The target is muconolactone delta-isomerase from Sphingomonadaceae.

Target sequence: MDFMVEMEIGVPPDLDAETLADLTRRERERAVEIFEAGDFFQQVWVVPGQRSRIMICSAADAKELHETFQSLPAFPWCRFKVSPLIGQAPGAPICPVD

Starting nanobody, numbered sequentially: DVQLVESGGGLVQAGGSLRVSCAASGRTSSLEAMGWFRQAPGKEREFVAAINLSSGSTYYADSVKGRFTISRDSAKNTVYLQMNSLKPEDTAVYYCAAAKRFLEQFIELRKLYDYWGQGTQVTVSS

In silico complex, binder last:
């Protein structure tokens, strides 16, 4: 299944520089492990002027998606808005008329 | 599909300069990034440099920052690696690589790159 994910990160503003650097390093390392293990990250965009990402993620289901995000060291300071996606047949109308 | 052909490798004295080139052919409009990896004898293939073909943003391994410059031609089908202040530890086979996706946080990872050249030897003598 594919998901559009809006992620915002808000670490405590009084986090010392050494702790923040360690968190950033561990976050990067875990993201690399996820990327190497499969096809979870399909697209990732930086949103200008925000501490946020827009992503297309692929997972078997919402449980796997959630557990994957829980494995990120920065998870306690992240907010996620998840939109499950349904593929459309080629040539389907842009505006659904159901 | 996409083919990558490197050229410009050779022997150079330490402190010297060399420029290697990579020409892309085939379905090159699908490419979003190109870069260079290198492999020294007995070592794993390691990231050297990459360029976003749309924005022109460049990325470098720490070991080459300030000495190497990646660039592209106006047609975006050829990338260059200008290598200055060369050291014996820069001796390696240099591989061109290309990717259909640009994912900045993974730009240094081999898995991002879908296409690879055959490599060109660069030898830096002391």

All structures and binding effects here are predictions from computer-modelled interfaces, not measurements.

What happens to binding if we go with L103R+Q105E in the nanobody's CDR3?

Result: It is predicted to get much weaker. Leu103 rests against the target's Phe35, Gln43 and Val44, and the backbone of Gln105 hydrogen-bonds to target Arg28. The variant has no reliable pose. A charge may be unwelcome on that largely nonpolar patch, but the two substitutions cannot be separated.

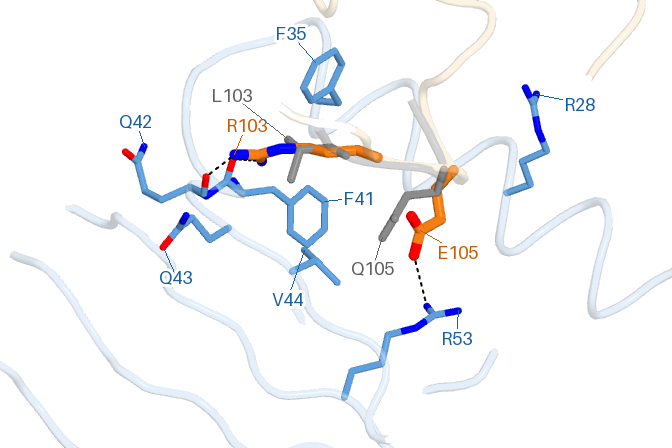
L103R+Q105E near target Arg28, Phe35 and Val44, with old side chains gray, new ones orange and target residues blue. Only one of the repeated predictions is pictured each time, with dashes for its possible hydrogen bonds; the text goes by what most predictions agree on, which may be fewer bonds.

Should Q105P be avoided?

Result: Not necessarily; it is predicted to be neutral, and the parent stays. The backbone hydrogen bond to target Arg28 disappears and proline only grazes Val32, so that bond seems dispensable.

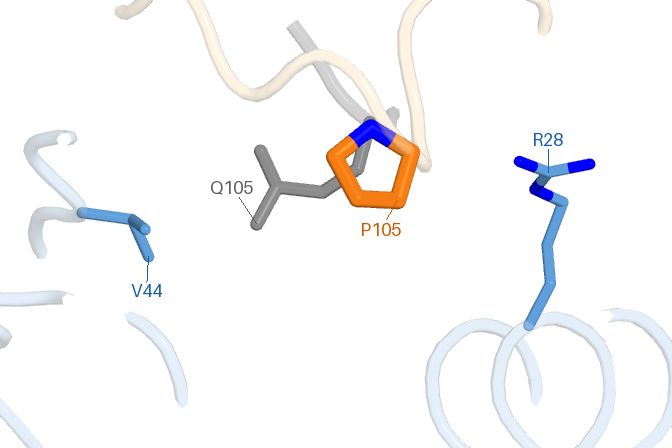
Q105P with target Arg28 and Val44.

Would L109W make a stronger or a weaker candidate?

Result: Much weaker, by prediction. Leu109 in CDR3 lies against Val32 and Phe35 on a target helix. Tryptophan yields no dependable pose, perhaps because its broad, rigid ring cannot fit there.

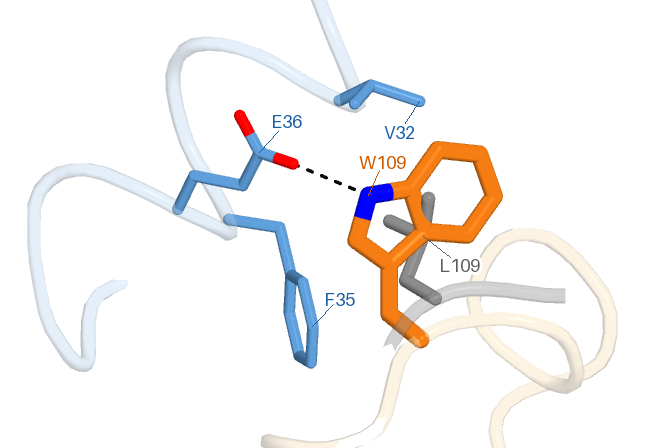
L109W with target Val32, Phe35 and Glu36.

What if we go with F106L?

Result: Predicted binding falls sharply. Phe106 in CDR3 nestles among the target's Ala31, Val32, Phe35 and Phe41, and with leucine no convincing complex forms. Leucine is hydrophobic too, but probably lacks the reach and flat face to fill this site.

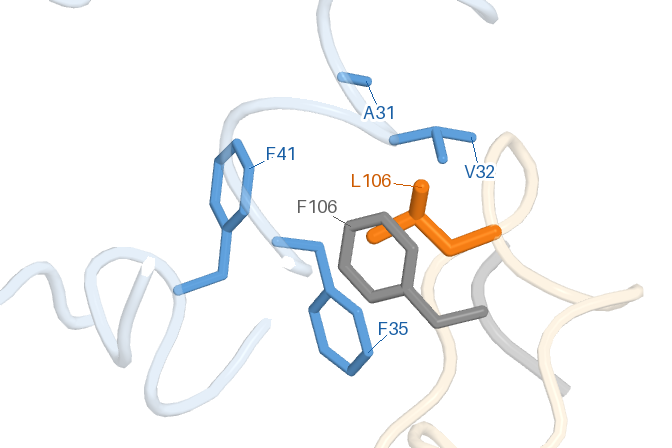
F106L with target Ala31, Val32, Phe35 and Phe41.

Should we steer clear of L109R?

Result: No, it boosts predicted binding, and this variant becomes the parent. Arginine keeps leucine's contacts with target Val32 and Phe35 and adds packing and a salt bridge with Glu36. Its flexible hydrocarbon stem apparently stands in for leucine while its charged tip reaches the acid.

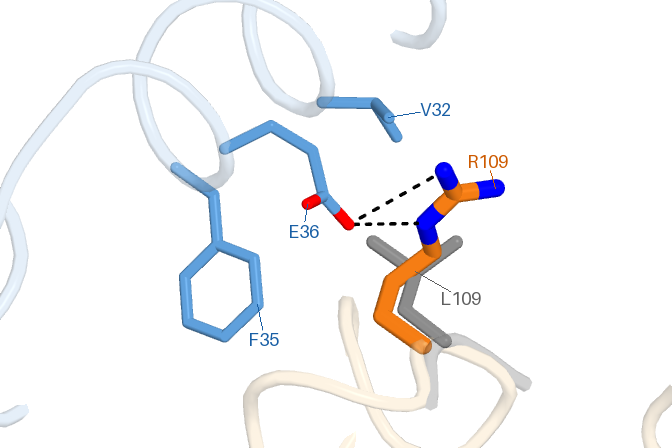
L109R with target Val32, Phe35 and Glu36.

Is R109W+K111V a stronger or a weaker candidate?

Result: Far weaker in the model, with no reliable pose. Tryptophan cannot make Arg109's salt bridge. Nor can valine copy Lys111, which hydrogen-bonds to the target backbone at Phe35, Glu36 and Gly38, where the helix ends, and pairs with Asp39. Tryptophan has already fared badly alone, so valine's share is unknown.

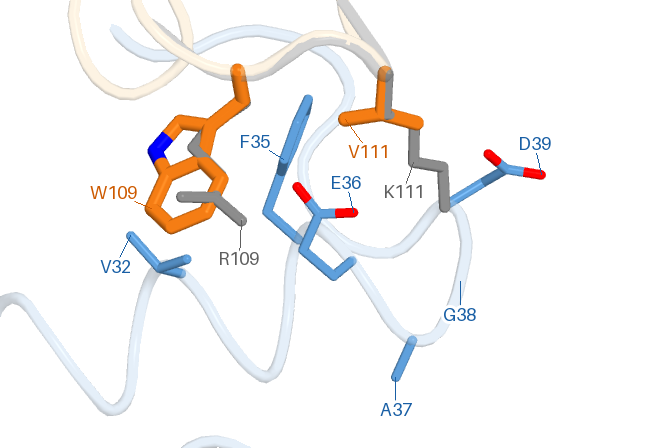
R109W+K111V laid onto the parent's pose, with target Phe35, Glu36, Gly38 and Asp39.

What does L103I+Q105P do to binding?

Result: It is predicted to improve, giving a new parent. Leu103 packs only against target Gln43 in the outgoing parent, whereas isoleucine also reaches Val44. Position 105 just brushes Val44 either way, and the binder's Arg101 shifts its hydrogen bond from the backbone of target Phe41 to that of Gln42. Branched isoleucine may suit this strand, though it is not tested alone.

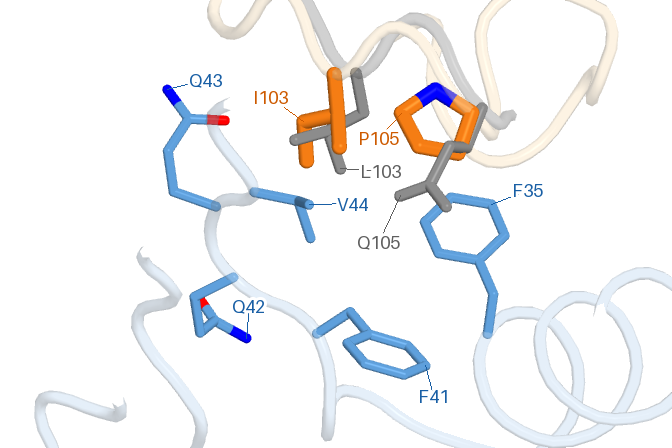
L103I+Q105P with target Phe41, Gln43 and Val44.

Should E32Y+F106K be avoided?

Result: Yes, predicted binding drops steeply, and no trustworthy pose remains. Glu32 in CDR1 only skims target Gln43, while Phe106 fills the hydrophobic site. Putting lysine's charge there is the likelier cause, although the tyrosine may contribute.

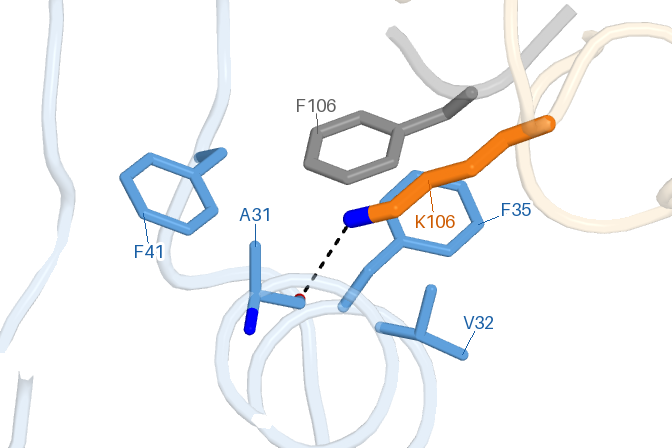
F106K with target Ala31, Val32, Phe35 and Phe41.

Would E108G be stronger or weaker?

Result: Neither; it is computed to be about equivalent, so the parent stays. Neither residue at this CDR3 position holds a steady target contact. Elsewhere, the binder's Arg101 regains its bond to Phe41, Glu104 and Lys111 form salt bridges with target Arg28 and Asp39, and Ile103 loses Gln43, to no net benefit.

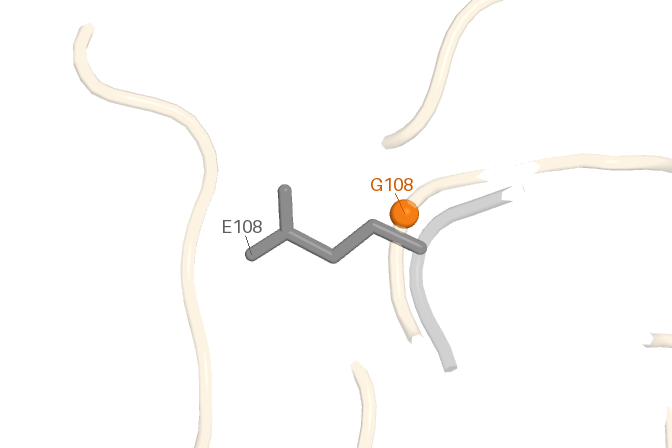
E108G, with no target residue close enough to draw.

What happens if we choose K111Q+L112I?

Result: Binding is expected to weaken greatly. Lys111 bonds to the end of the target helix and Leu112 leans on its Phe35, but the variant has no credible pose. Helix ends with exposed carbonyls favor a positive charge, which glutamine lacks, though isoleucine's shape could also matter.

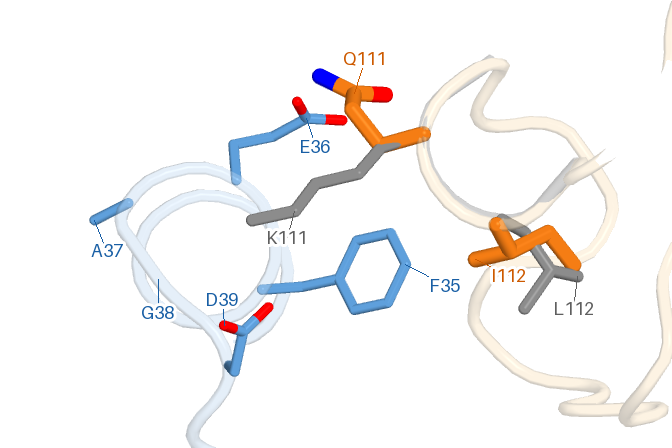
K111Q+L112I laid onto the parent's pose, with target Phe35, Glu36 and Gly38.

Is M34T+E108G+L112F something to avoid?

Result: No, predicted binding improves, and all three substitutions enter the parent. Positions 34, in CDR1, and 108 make no steady target contact before or after. Phe112 meets target Phe35 as leucine did, possibly with a better ring-to-ring fit, while Lys111 stops packing against Glu36. The Arg101 bond to Phe41 and Glu104 bridge to Arg28 appear, as they do with the neutral E108G alone. That points toward Phe112 or Thr34 without separating them.

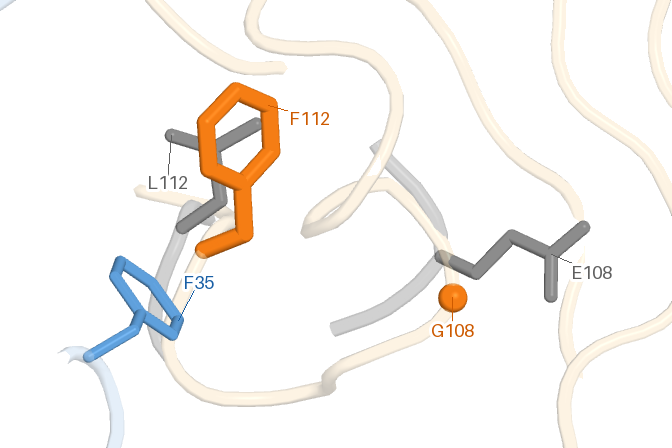
E108G+L112F with target Phe35.

Does F102N+P105D+R109L make a stronger or a weaker candidate?

Result: A much weaker one, the prediction says. Where the binder's Phe102 and Pro105 made only glancing contact, Asn102 hydrogen-bonds to target Gln43 and Val44, and Asp105 bonds to Arg28 and pairs with Arg53. However, Leu109 gives up the salt bridge to Glu36, Glu104 loses its bridge to Arg28, and Arg101 releases Gln42. The new bonds apparently fail to repay these losses.

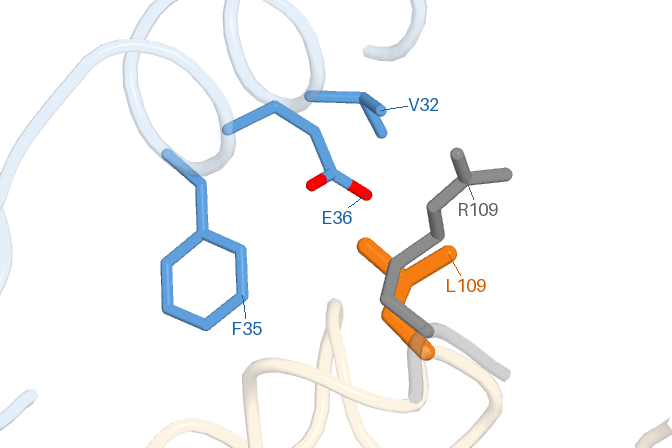
R109L with target Val32, Phe35 and Glu36.

What happens to binding with R109L+F112Y?

Result: It is predicted to fall a long way, with no dependable pose. Leucine cannot pair with target Glu36, and tyrosine adds a hydroxyl to the ring that meets Phe35. Leucine at 109 is tolerated in the starting design, so the hydroxyl may add to the cost.

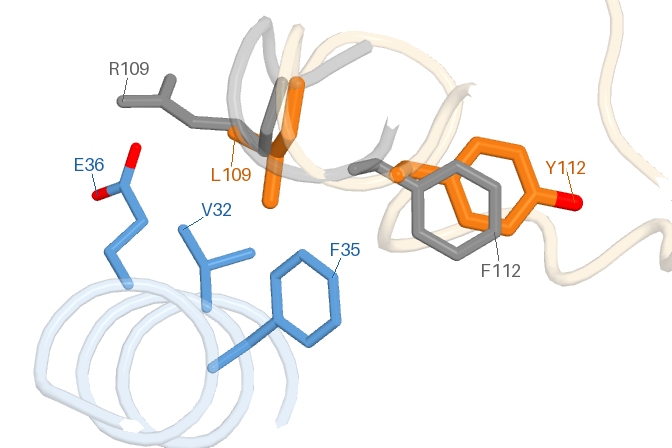
R109L+F112Y with target Val32, Phe35 and Glu36.

Should I103L+P105M be avoided?

Result: Yes, modelled binding drops heavily. Leucine still contacts target Gln43 and Val44, and methionine, like proline, scarcely reaches the helix. The binder's Glu104 loses its bridge to Arg28, perhaps because the loop loosens without proline, but the contacts do not explain so large a drop.

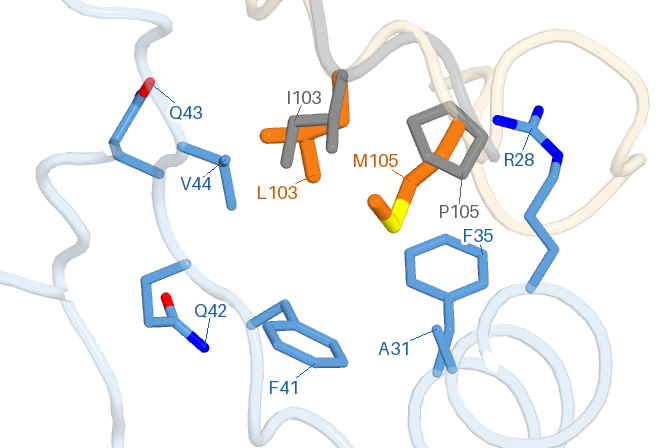
I103L+P105M with target Arg28, Ala31, Gln43 and Val44.

Would F106Y be a stronger or a weaker candidate?

Result: Far weaker, by prediction, with no convincing pose. The only addition is a hydroxyl, which suggests that the site formed by target Ala31, Val32, Phe35 and Phe41 offers it neither room nor a partner.

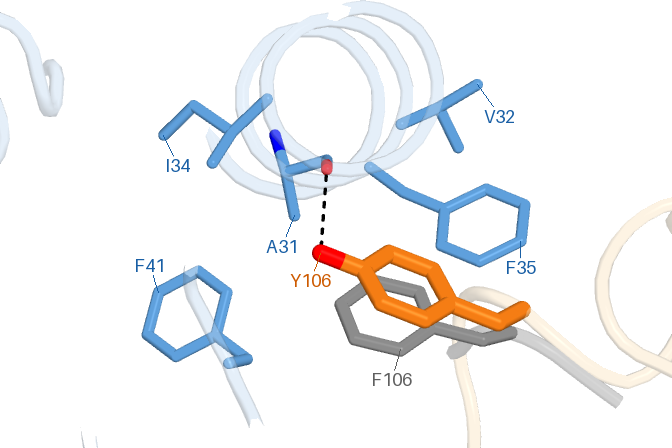
F106Y with target Ala31, Val32, Phe35 and Phe41.

What if we go with I103L+R109S+F112L?

Result: Predicted binding gets weaker, and the parent stays. Leu103 loses target Val44. Ser109 keeps Phe35 but loses Val32, and trades the Glu36 salt bridge for a hydrogen bond. Leu112 still touches Phe35. Retaining a bond to Glu36 may soften the loss, but no single substitution can be blamed.

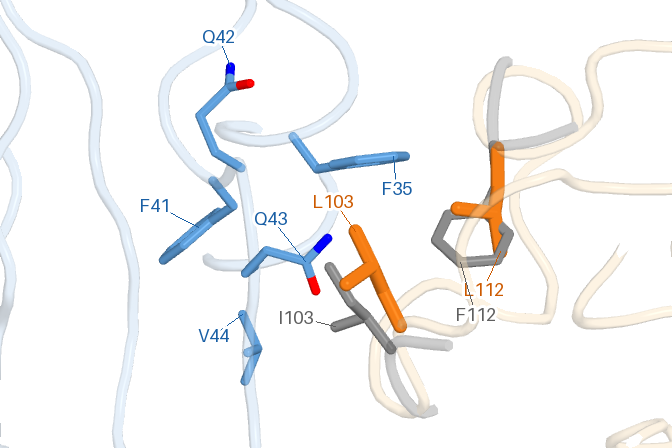
I103L+F112L with target Phe35, Gln43 and Val44.

The best design carries M34T+L103I+Q105P+E108G+L109R+L112F. It is predicted to bind far better than the starting nanobody, with moderate confidence in its modelled interface.

Final sequence: DVQLVESGGGLVQAGGSLRVSCAASGRTSSLEATGWFRQAPGKEREFVAAINLSSGSTYYADSVKGRFTISRDSAKNTVYLQMNSLKPEDTAVYYCAAAKRFIEPFIGRRKFYDYWGQGTQVTVSS

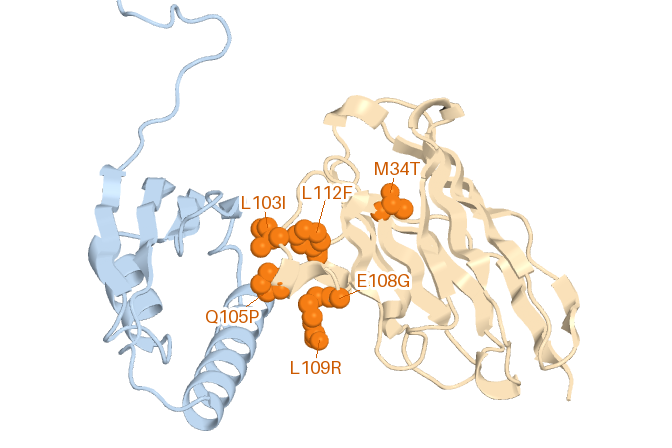
The final complex, with the target pale blue, the binder pale orange and side chains that differ from the start as orange spheres.

So what does this target want? The predictions favor a CDR3 that covers the hydrophobic patch around target Phe35 and makes polar bonds at its rim. Binder position 106 wants phenylalanine, with neither leucine nor tyrosine a substitute. Position 109 does best with arginine, which packs against Val32 and Phe35 while pairing with Glu36. With less certainty, since they change only alongside other positions, the favored choices are isoleucine at 103 against the strand, lysine at 111 at the helix end, and phenylalanine at 112 against Phe35. The binder's Arg101 and Glu104, never varied, complete the rim by bonding to the target's Phe41 and Gln42 backbone and to Arg28. Proline at 105 and glycine at 108 are tolerated. The predictions argue against tryptophan at 109, charges on the hydrophobic patch, and giving up the Glu36 salt bridge for extra hydrogen bonds elsewhere.